The target is the bacterial co-chaperonin GroES: MTIRPLDNMVLVRVMSPSDRTSSGILIPETVKESPKEGLVIAIGDSTEIKVKVGDQVIFAKDMGFEINYEGNSYLILPNKAILAVIE

The starting antibody Fv, numbered sequentially along each chain, is: VH: QVQLVQSGSELKKPGASVKVSCKASGYTFTNYAMNWVRQAPGQGLEWMGWIVARSGFPTYAQGFTGRFVFSLDTSVSTAYLQISSLKAEDTAVYYCARDLLAFSRYGITFTGLAVWGQGTTVTVSS VL: DIQMTQSPSTLSASVGDRVTITCRASQSISDKLAWYQQKPGKAPKLLIYKASSLQSGVPSRFSGSGSGTEFTLTISSLQPDDFATYYCQQSQIETFTFGQGTKLEIK

Structure prediction before any mutation:
């Protein structure tokens, strides 16, 4: 992966619904929830960013720009769109 | 001194489950992902996926999104591979492996699998 | 997924020979390629990363080259310890696929 976020931007790999249900719990396809969880892939240089590479986060999807790169879905988000770290 | 030590070989019947462990030592566990690689008898290597040790966020390769579950326990620097509803075609050697480079603030990367466990043979037979 | 195709599948050679193994990617992977050596009953060993960078502890007779879709592993003067199976692996995008392997046998 060669995308490096600038300033206060964060690159997030979006968690697919199938990843959440791989343990045997089924979520019907007709109950669409916006993917709001993902993995922090990279962070910009701003000291305001409090998440770290490798964190799993909850984010506001509508504040980002979607990037599809080599079959993977990513979002570039401003830091303020990151709502929580899942611990 | 960097080392990955896997649990011992397993003989299982179809339909059973198995959990393979991979204990890491000599490095900061949470700065890397743990990769799992399968090799069926007489076959090549298959990348099964990885789990980011910092968060426990797994990624599964196509074909491994069902009965295969990655997990970890950071308190003992150990990663696990669980295979449920075992089939004869699950007979293989399973390796854990770590990338050459730690993650940095500028990205999660994959460079090349520099550190390997010794492998765990899982045999599934009637 | 990116498909990785190695050639030849099997290669017979003598000690002292110069050996070249190739790996072709189904789409461009830049320089994001690793080479591994595996002996029977043992875990793979990383030889080369980023197409041409030699891993620490690997003899200098091993070298890698290529970018984009076509890559080579070269052993300049084959030694008895080099008879093994060799795998390439792309590291550009998940899924990080391996080639099917090239078995290097003593002639």
């Amino acid at each position: 992966m060669t995308i490096r976020p600038l300033d206060n931007m964060v690159l997030v790999r979006v968690m697919s619904p199938s990843d959440r249900t791989s343990s045997g719990i089924l979520i019907p396809e007709t109950v669409k929830e916006s993917p709001k969880e993902g993995l922090v892939i990279a962070i910009g240089d701003s000291t305001e960013i409090k998440v770290k590479v490798g964190d799993q986060v909850i984010f506001a999807k509508d504040m980002g720009f979607e990037i599809n790169y080599e079959g993977n879905s990513y979002l570039i988000l401003p830091n303020k769109a990151i709502l929580a770290v899942i611990e | 001194q960097v080392q990955l030590v896997q649990s011992g070989s397993e003989l299982k019947k179809p339909g059973a489950s198995v959990k393979v462990s991979c204990k890491a030592s000599g490095y900061t566990f949470t700065n890397y992902a743990m990769n799992w690689v399968r090799q069926a008898p007489g076959q090549g290597l298959e990348w099964m996926g990885w789990i980011v040790a910092r968060s426990g966020f797994p990624t599964y390769a196509q074909g491994f999104t069902g009965r295969f579950v990655f997990s970890l326990d950071t308190s003992v620097s150990t990663a696990y591979l669980q295979i449920s509803s075992l089939k004869a075609e699950d007979t293989a050697v399973y390796y854990c492996a770590r990338d050459l480079l730690a993650f940095s603030r500028y990205g999660i990367t994959f460079t090349g699998l520099a550190v390997w466990g010794q492998g765990t043979t899982v045999t599934v037979s009637s | 997924d990116i498909q990785m195709t190695q050639s030849p599948s099997t290669l017979s050679a003598s000690v002292g020979d110069r050996v070249t193994i190739t790996c072709r990617a189904s789409q461009s992977i830049s320089d994001k390629l690793a080479w591994y050596q595996q002996k029977p009953g043992k875990a793979p060993k990383l030889l080369i990363y980023k197409a041409s960078s030699l891993q620490s502890g690997v003899p200098s007779r091993f070298s890698g080259s290529g970018s984009g879709t076509e890559f080579t592993l070269t052993i300049s003067s084959l030694q008895p310890d080099d008879f093994a199976t060799y795998y390439c692996q792309q590291s550009q995008i998940e899924t990080f696929t391996f080639g099917q392997g090239t078995k290097l046998e003593i002639k």

All structures and binding effects described here are computed, and none has been measured.

The first variant is heavy R54Y. In the starting design, our reference, this CDR-H2 arginine forms a salt bridge with target D55 and lies against target K52 and G54, close to the lysine's like charge. Predicted binding is much weaker, and no reliable pose emerges. Tyrosine cannot replace the salt bridge, which probably matters more than any repulsion from the lysine.

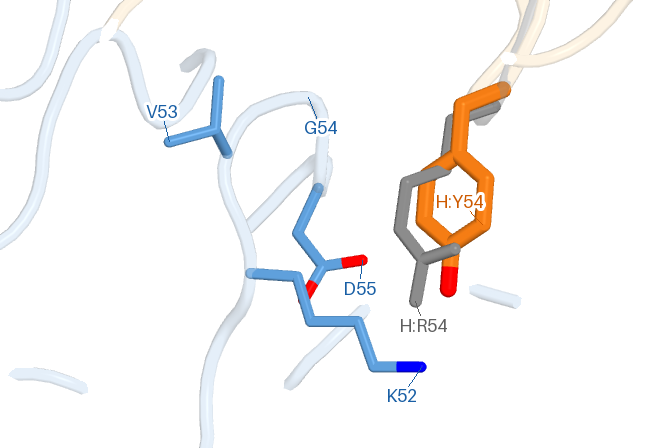
Heavy R54Y beside target K52, G54 and D55, with the old side chain gray, the new one orange and target residues blue. In every panel, a dashed line is a polar contact in that particular model; the text follows the consensus of the predictions, so the two can differ.

Heavy F57Q changes a CDR-H2 phenylalanine that rests on target M15, G38, L39 and Q56. It is predicted to be very harmful, leaving the complex without a trustworthy model. A flexible, polar amide is presumably a poor cover for this largely nonpolar patch.

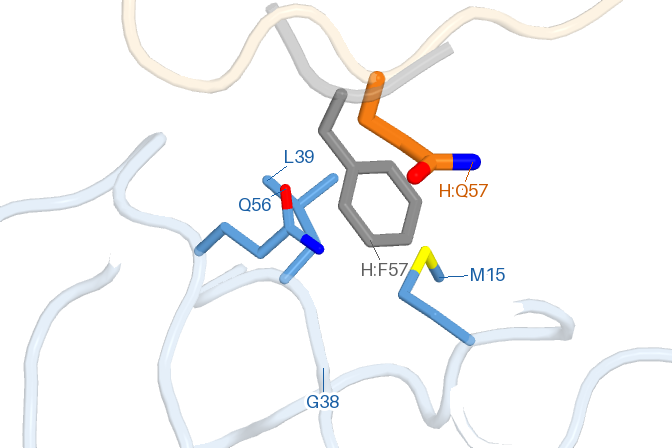
Heavy F57Q with target M15, G38, L39 and Q56.

Heavy R54F again replaces the arginine paired with target D55. This variant is a far poorer predicted binder, with no dependable pose. Two aromatic rings give the same result, suggesting that the site needs arginine's charge or flexible reach.

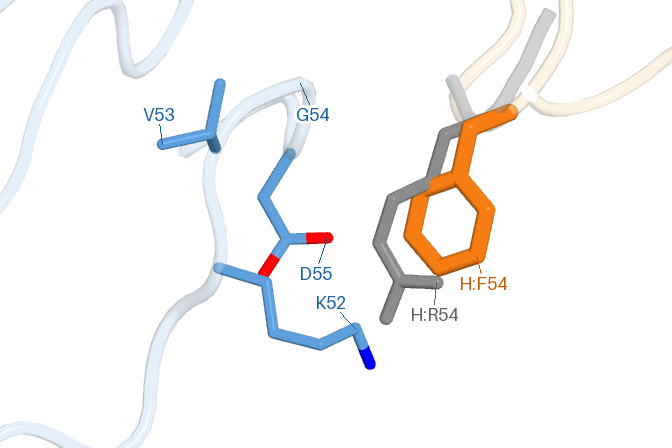
Heavy R54F near target K52, V53, G54 and D55.

Light E94F, in CDR-L3, replaces a glutamate that makes a salt bridge with target R13. The mutation is predicted to strengthen binding and becomes the reference. The ring packs against target R13 and I41. Elsewhere, heavy Y60 and T65 reach target S22 and S18 respectively, while light Q27 loses its hydrogen bond to target E70. Covering the isoleucine and the arginine's long side chain seems to be worth more than the ion pair.

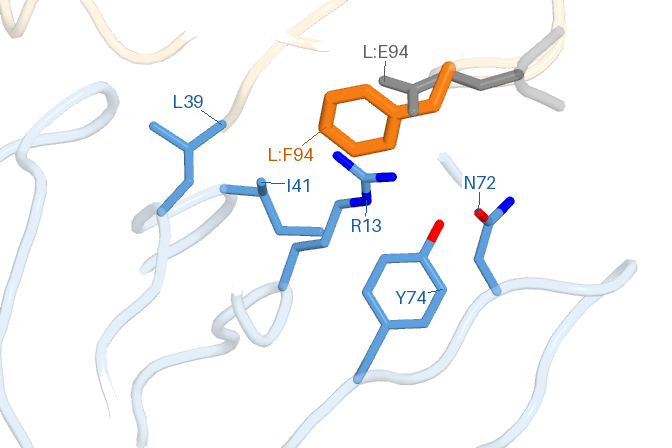
Light E94F among target R13, L39, I41, N72 and Y74.

Heavy F57Y adds a hydroxyl to the ring lying over target M15, G38, L39 and Q56. It is predicted to be harmless but no improvement, so the reference stays. Tyrosine keeps all those contacts, although heavy Y60 leaves target S22. The ring itself appears to do the work.

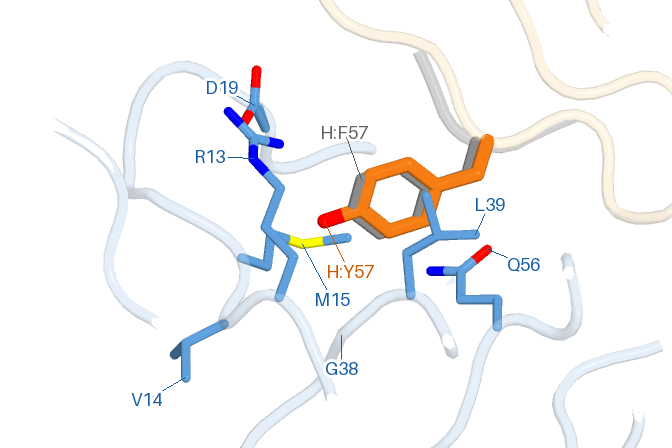
Heavy F57Y alongside target M15, G38, L39 and Q56.

Heavy F57L puts an aliphatic side chain on the same patch, and predicted binding is weaker. Leucine still touches target M15, L39 and Q56 but misses G38, and heavy T65 loses target S18. Hydrophobicity probably accounts for part of this position's value, with a broad, flat ring supplying the rest.

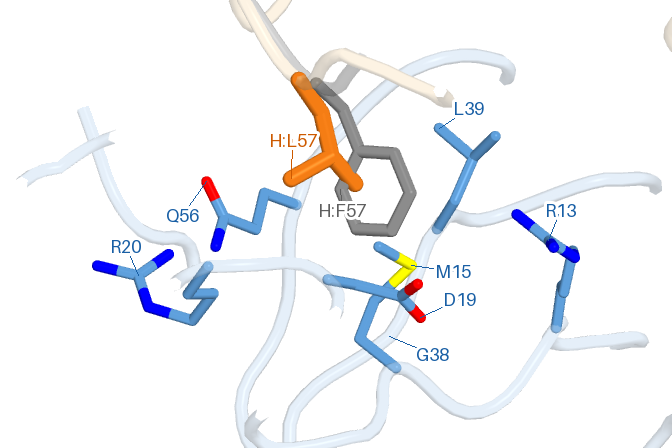
Heavy F57L and the surrounding target M15, G38, L39 and Q56.

Heavy G107P alters a CDR-H3 glycine that only grazes target I41, A42 and V53. It is predicted to weaken binding severely, and no convincing pose remains. The neighbors, heavy Y106 and I108, make backbone hydrogen bonds to target I43 and I41 respectively. Proline restricts the backbone and lacks an amide hydrogen, so it may disrupt that pairing.

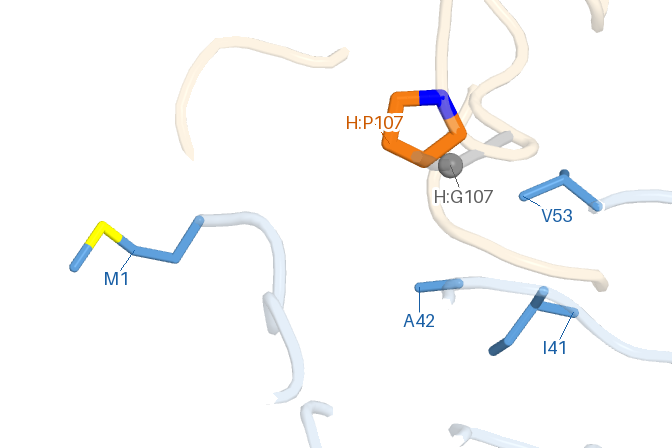
Heavy G107P next to target I41, A42 and V53.

Heavy F57Y+R105L combines the tyrosine on the target M15 patch with a change to a CDR-H3 arginine that brushes target I43 and V53. The pair is predicted to be harmful. Heavy Y57 keeps its packing and adds a hydrogen bond to the target M15 backbone, heavy L105 makes only marginal contact, and heavy Y60 loses target S22. Since F57Y alone is neutral, R105L is the likelier cause, though its contacts do not show why.

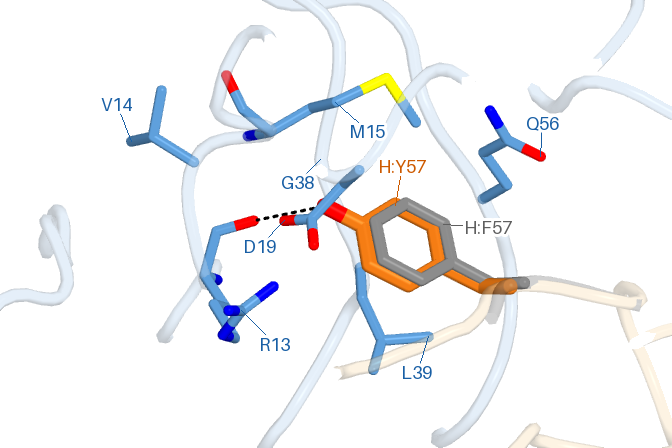
The heavy F57Y mutation of this pair, with target M15, G38, L39 and Q56.

Heavy S104R replaces a CDR-H3 serine that has only slight contact with target V53. The variant is a poorer predicted binder. Arginine hardly touches that valine either, and the contacts leave the loss unexplained.

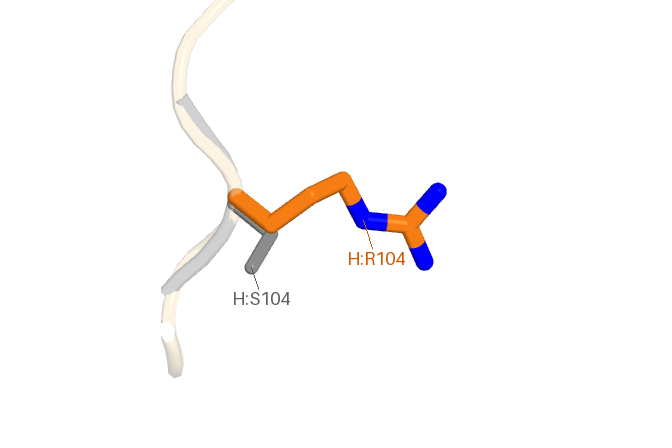
Heavy S104R, with no target residue close enough to be drawn.

Light Q92N+F94Y changes two CDR-L3 residues: the glutamine skims target Y69 and E70, and the phenylalanine sits on target R13 and I41. Predicted binding is about the same, and the reference is kept. Light N92 hydrogen-bonds to the target M1 backbone, while light Y94 packs against target I41 and Y74. Retaining a ring on that isoleucine may be why the pair is tolerated.

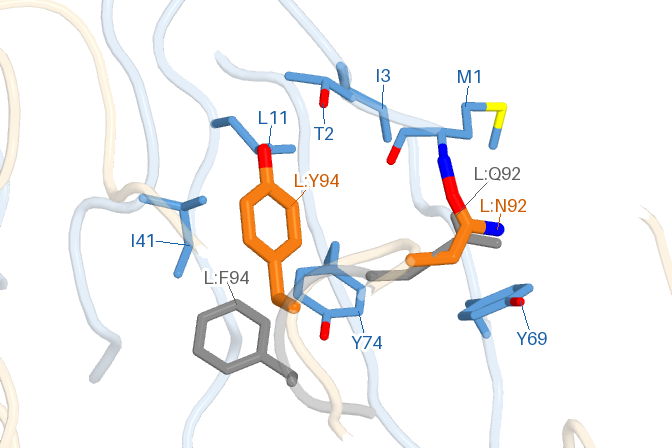
Light Q92N+F94Y, with the old binder laid onto the new pose, near target M1, I41, Y69 and Y74.

Heavy G107P plus light Q92N changes the glycine near target I41, A42 and V53 together with the glutamine near target Y69 and E70. Predicted binding is far weaker, and the complex cannot be modelled reliably. The proline does this on its own, so it is a sufficient explanation, and the asparagine offers no rescue.

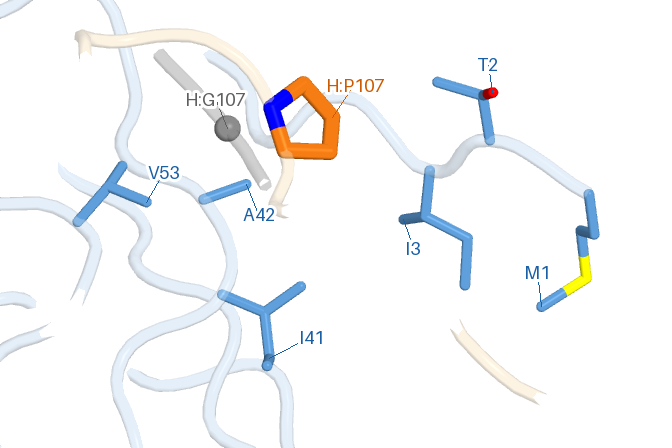
The heavy G107P mutation of this pair, beside target I41, A42 and V53.

Light Q92N alone shortens the side chain that skims target Y69 and E70. It is predicted to be neutral and is not carried forward. The hydrogen bond to the target M1 backbone returns, but light D1 approaches the like charge of target E70. Heavy Y60, heavy T65 and light F94 also lose their contacts with target S22, S18 and R13 respectively. The gain and losses may simply cancel.

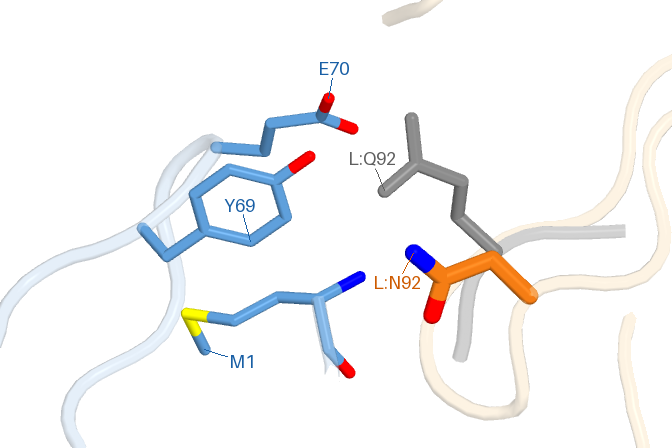
Light Q92N with target M1, Y69 and E70.

Heavy Y106W enlarges a CDR-H3 residue that lies on target G44 and D45 and pairs backbone to backbone with target I43. Predicted binding is essentially unchanged, so tyrosine stays. Tryptophan gives up those contacts and packs against target R4, while heavy R105 gains a hydrogen bond to the target G44 backbone. This end of the loop seems able to trade one set of contacts for another.

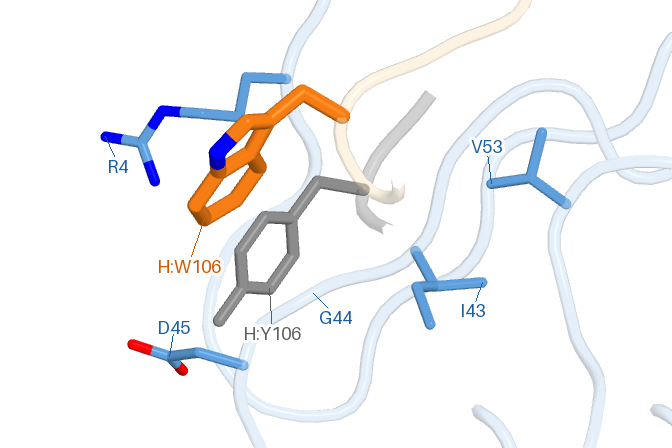
Heavy Y106W among target R4, I43, G44 and D45.

Heavy S55K replaces a CDR-H2 serine that hydrogen-bonds to the target G54 backbone and nestles against target D55 and Q56. It is predicted to be very harmful. Lysine keeps only the Q56 contact, heavy R54 comes off target K52, and heavy Y60 and T65 lose their contacts. New ones, from heavy W50 to target L39 and from light Q92 and I93 to target M1, do not compensate. Despite the nearby aspartate, this spot probably needs a short hydrogen-bonding side chain more than another positive charge.

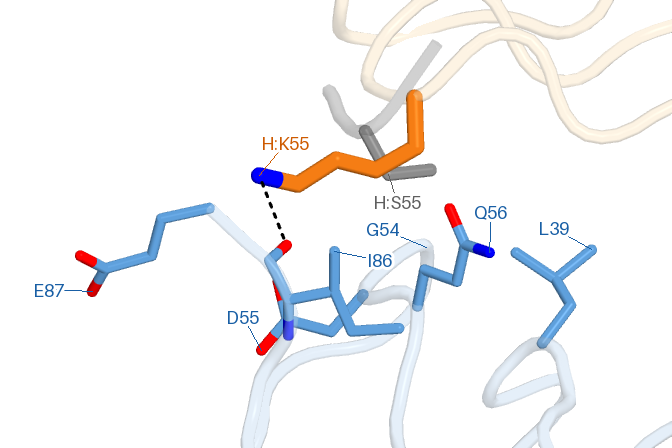
Heavy S55K by target G54, D55 and Q56.

Light I93T changes a CDR-L3 isoleucine that, in the current reference, scarcely reaches target N72. It is predicted to be helpful and joins light E94F in the new reference. Threonine packs against target G71 and N72, light F94 also reaches N72, and heavy W50 meets target L39, although heavy Y60 loses target S22. A smaller, more polar residue plausibly lets the loop settle closer to this polar turn.

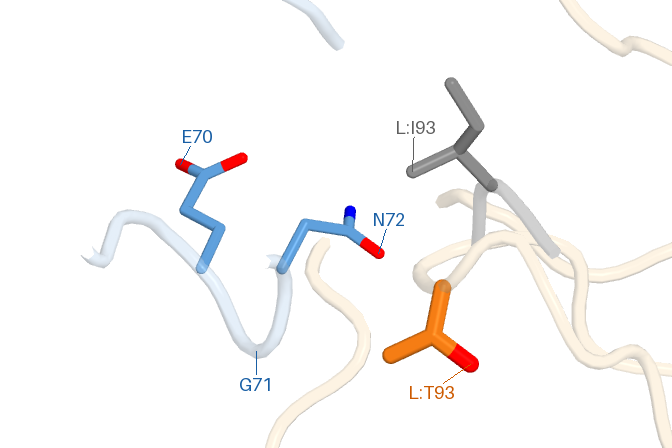
Light I93T, with the old binder laid onto the new pose, near target E70, G71 and N72.

Heavy I108W replaces the CDR-H3 isoleucine that fits against target L39, I41 and V53 and makes a backbone hydrogen bond with I41. The variant is a much poorer predicted binder. The backbone bond survives, but the side-chain packing is gone. Heavy R54 also loses its salt bridge to target D55 and its contact with K52, hydrogen-bonding to the target V53 backbone instead, and heavy Y106 leaves target D45. The indole is probably too bulky for this hydrophobic spot and disturbs the neighboring contacts.

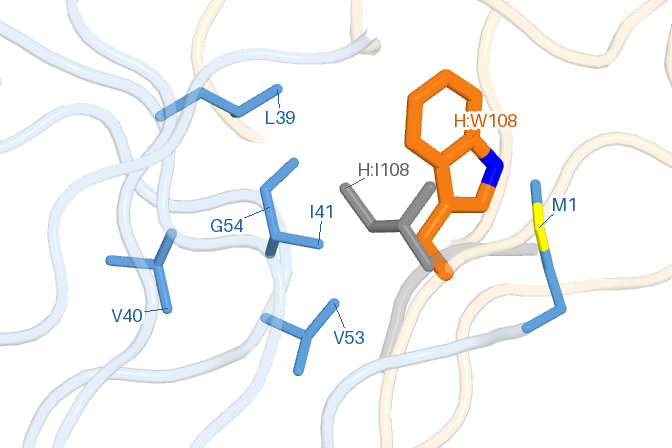
Heavy I108W with target L39, I41, V53 and G54.

Heavy P58T+G107R changes a CDR-H2 proline that grazes target D19 and the CDR-H3 glycine near target I41, A42 and V53. Together they are predicted to strengthen binding, and both enter the reference. Heavy T58 hydrogen-bonds to the target D19 backbone, while heavy R107 lies along target T2 and A42 and hydrogen-bonds to the I3 backbone. Arginine, unlike proline, keeps the backbone amide hydrogen and can reach the target's N-terminus. Neither mutation is tested alone, so the credit cannot be divided.

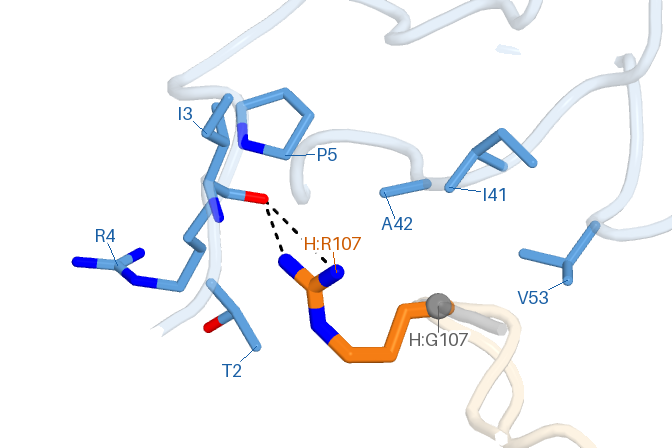
The heavy G107R mutation of this pair, with target T2, I3 and A42.

This variant is the best overall, carrying heavy P58T+G107R and light I93T+E94F. Its predicted binding is far stronger than that of the starting design, and its interface is confidently modelled.

Its sequence is: VH: QVQLVQSGSELKKPGASVKVSCKASGYTFTNYAMNWVRQAPGQGLEWMGWIVARSGFTTYAQGFTGRFVFSLDTSVSTAYLQISSLKAEDTAVYYCARDLLAFSRYRITFTGLAVWGQGTTVTVSS VL: DIQMTQSPSTLSASVGDRVTITCRASQSISDKLAWYQQKPGKAPKLLIYKASSLQSGVPSRFSGSGSGTEFTLTISSLQPDDFATYYCQQSQTFTFTFGQGTKLEIK

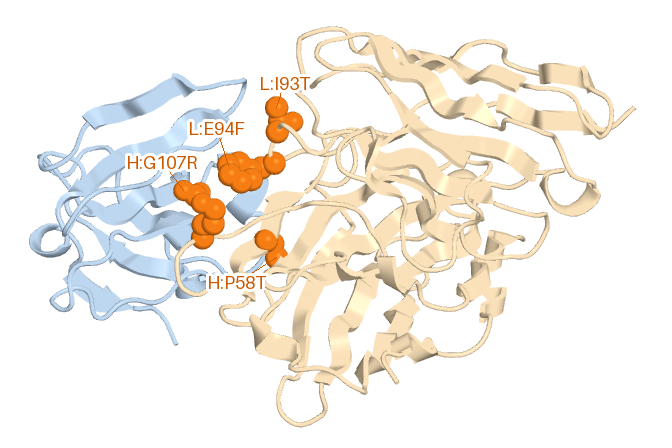
The final complex, with the target pale blue, the binder pale orange and side chains that differ from the start as orange spheres.

The predictions favor a binder that covers the nonpolar surface around target M15, L39, I41 and V53 with side chains of the right shape. That means phenylalanine or tyrosine at heavy 57, a compact isoleucine at heavy 108, and an aromatic ring at light 94, where phenylalanine finally contacts target R13, I41, N72 and Y74. Beside this surface, they favor arginine at heavy 54 to pair with target D55 and a small serine at heavy 55 to bond with the target G54 backbone. Threonine suits light 93 at the target G71 turn, and heavy T58 and R107, taken together, add hydrogen bonds to the target backbone. Light 92 and heavy 106 tolerate the related side chains tried.

The predictions argue most strongly against aromatics at heavy 54, lysine at heavy 55, glutamine at heavy 57, proline at heavy 107 and tryptophan at heavy 108. Leucine at heavy 57, arginine at heavy 104 and probably leucine at heavy 105 carry smaller predicted costs, the last two even though they hardly touch the target.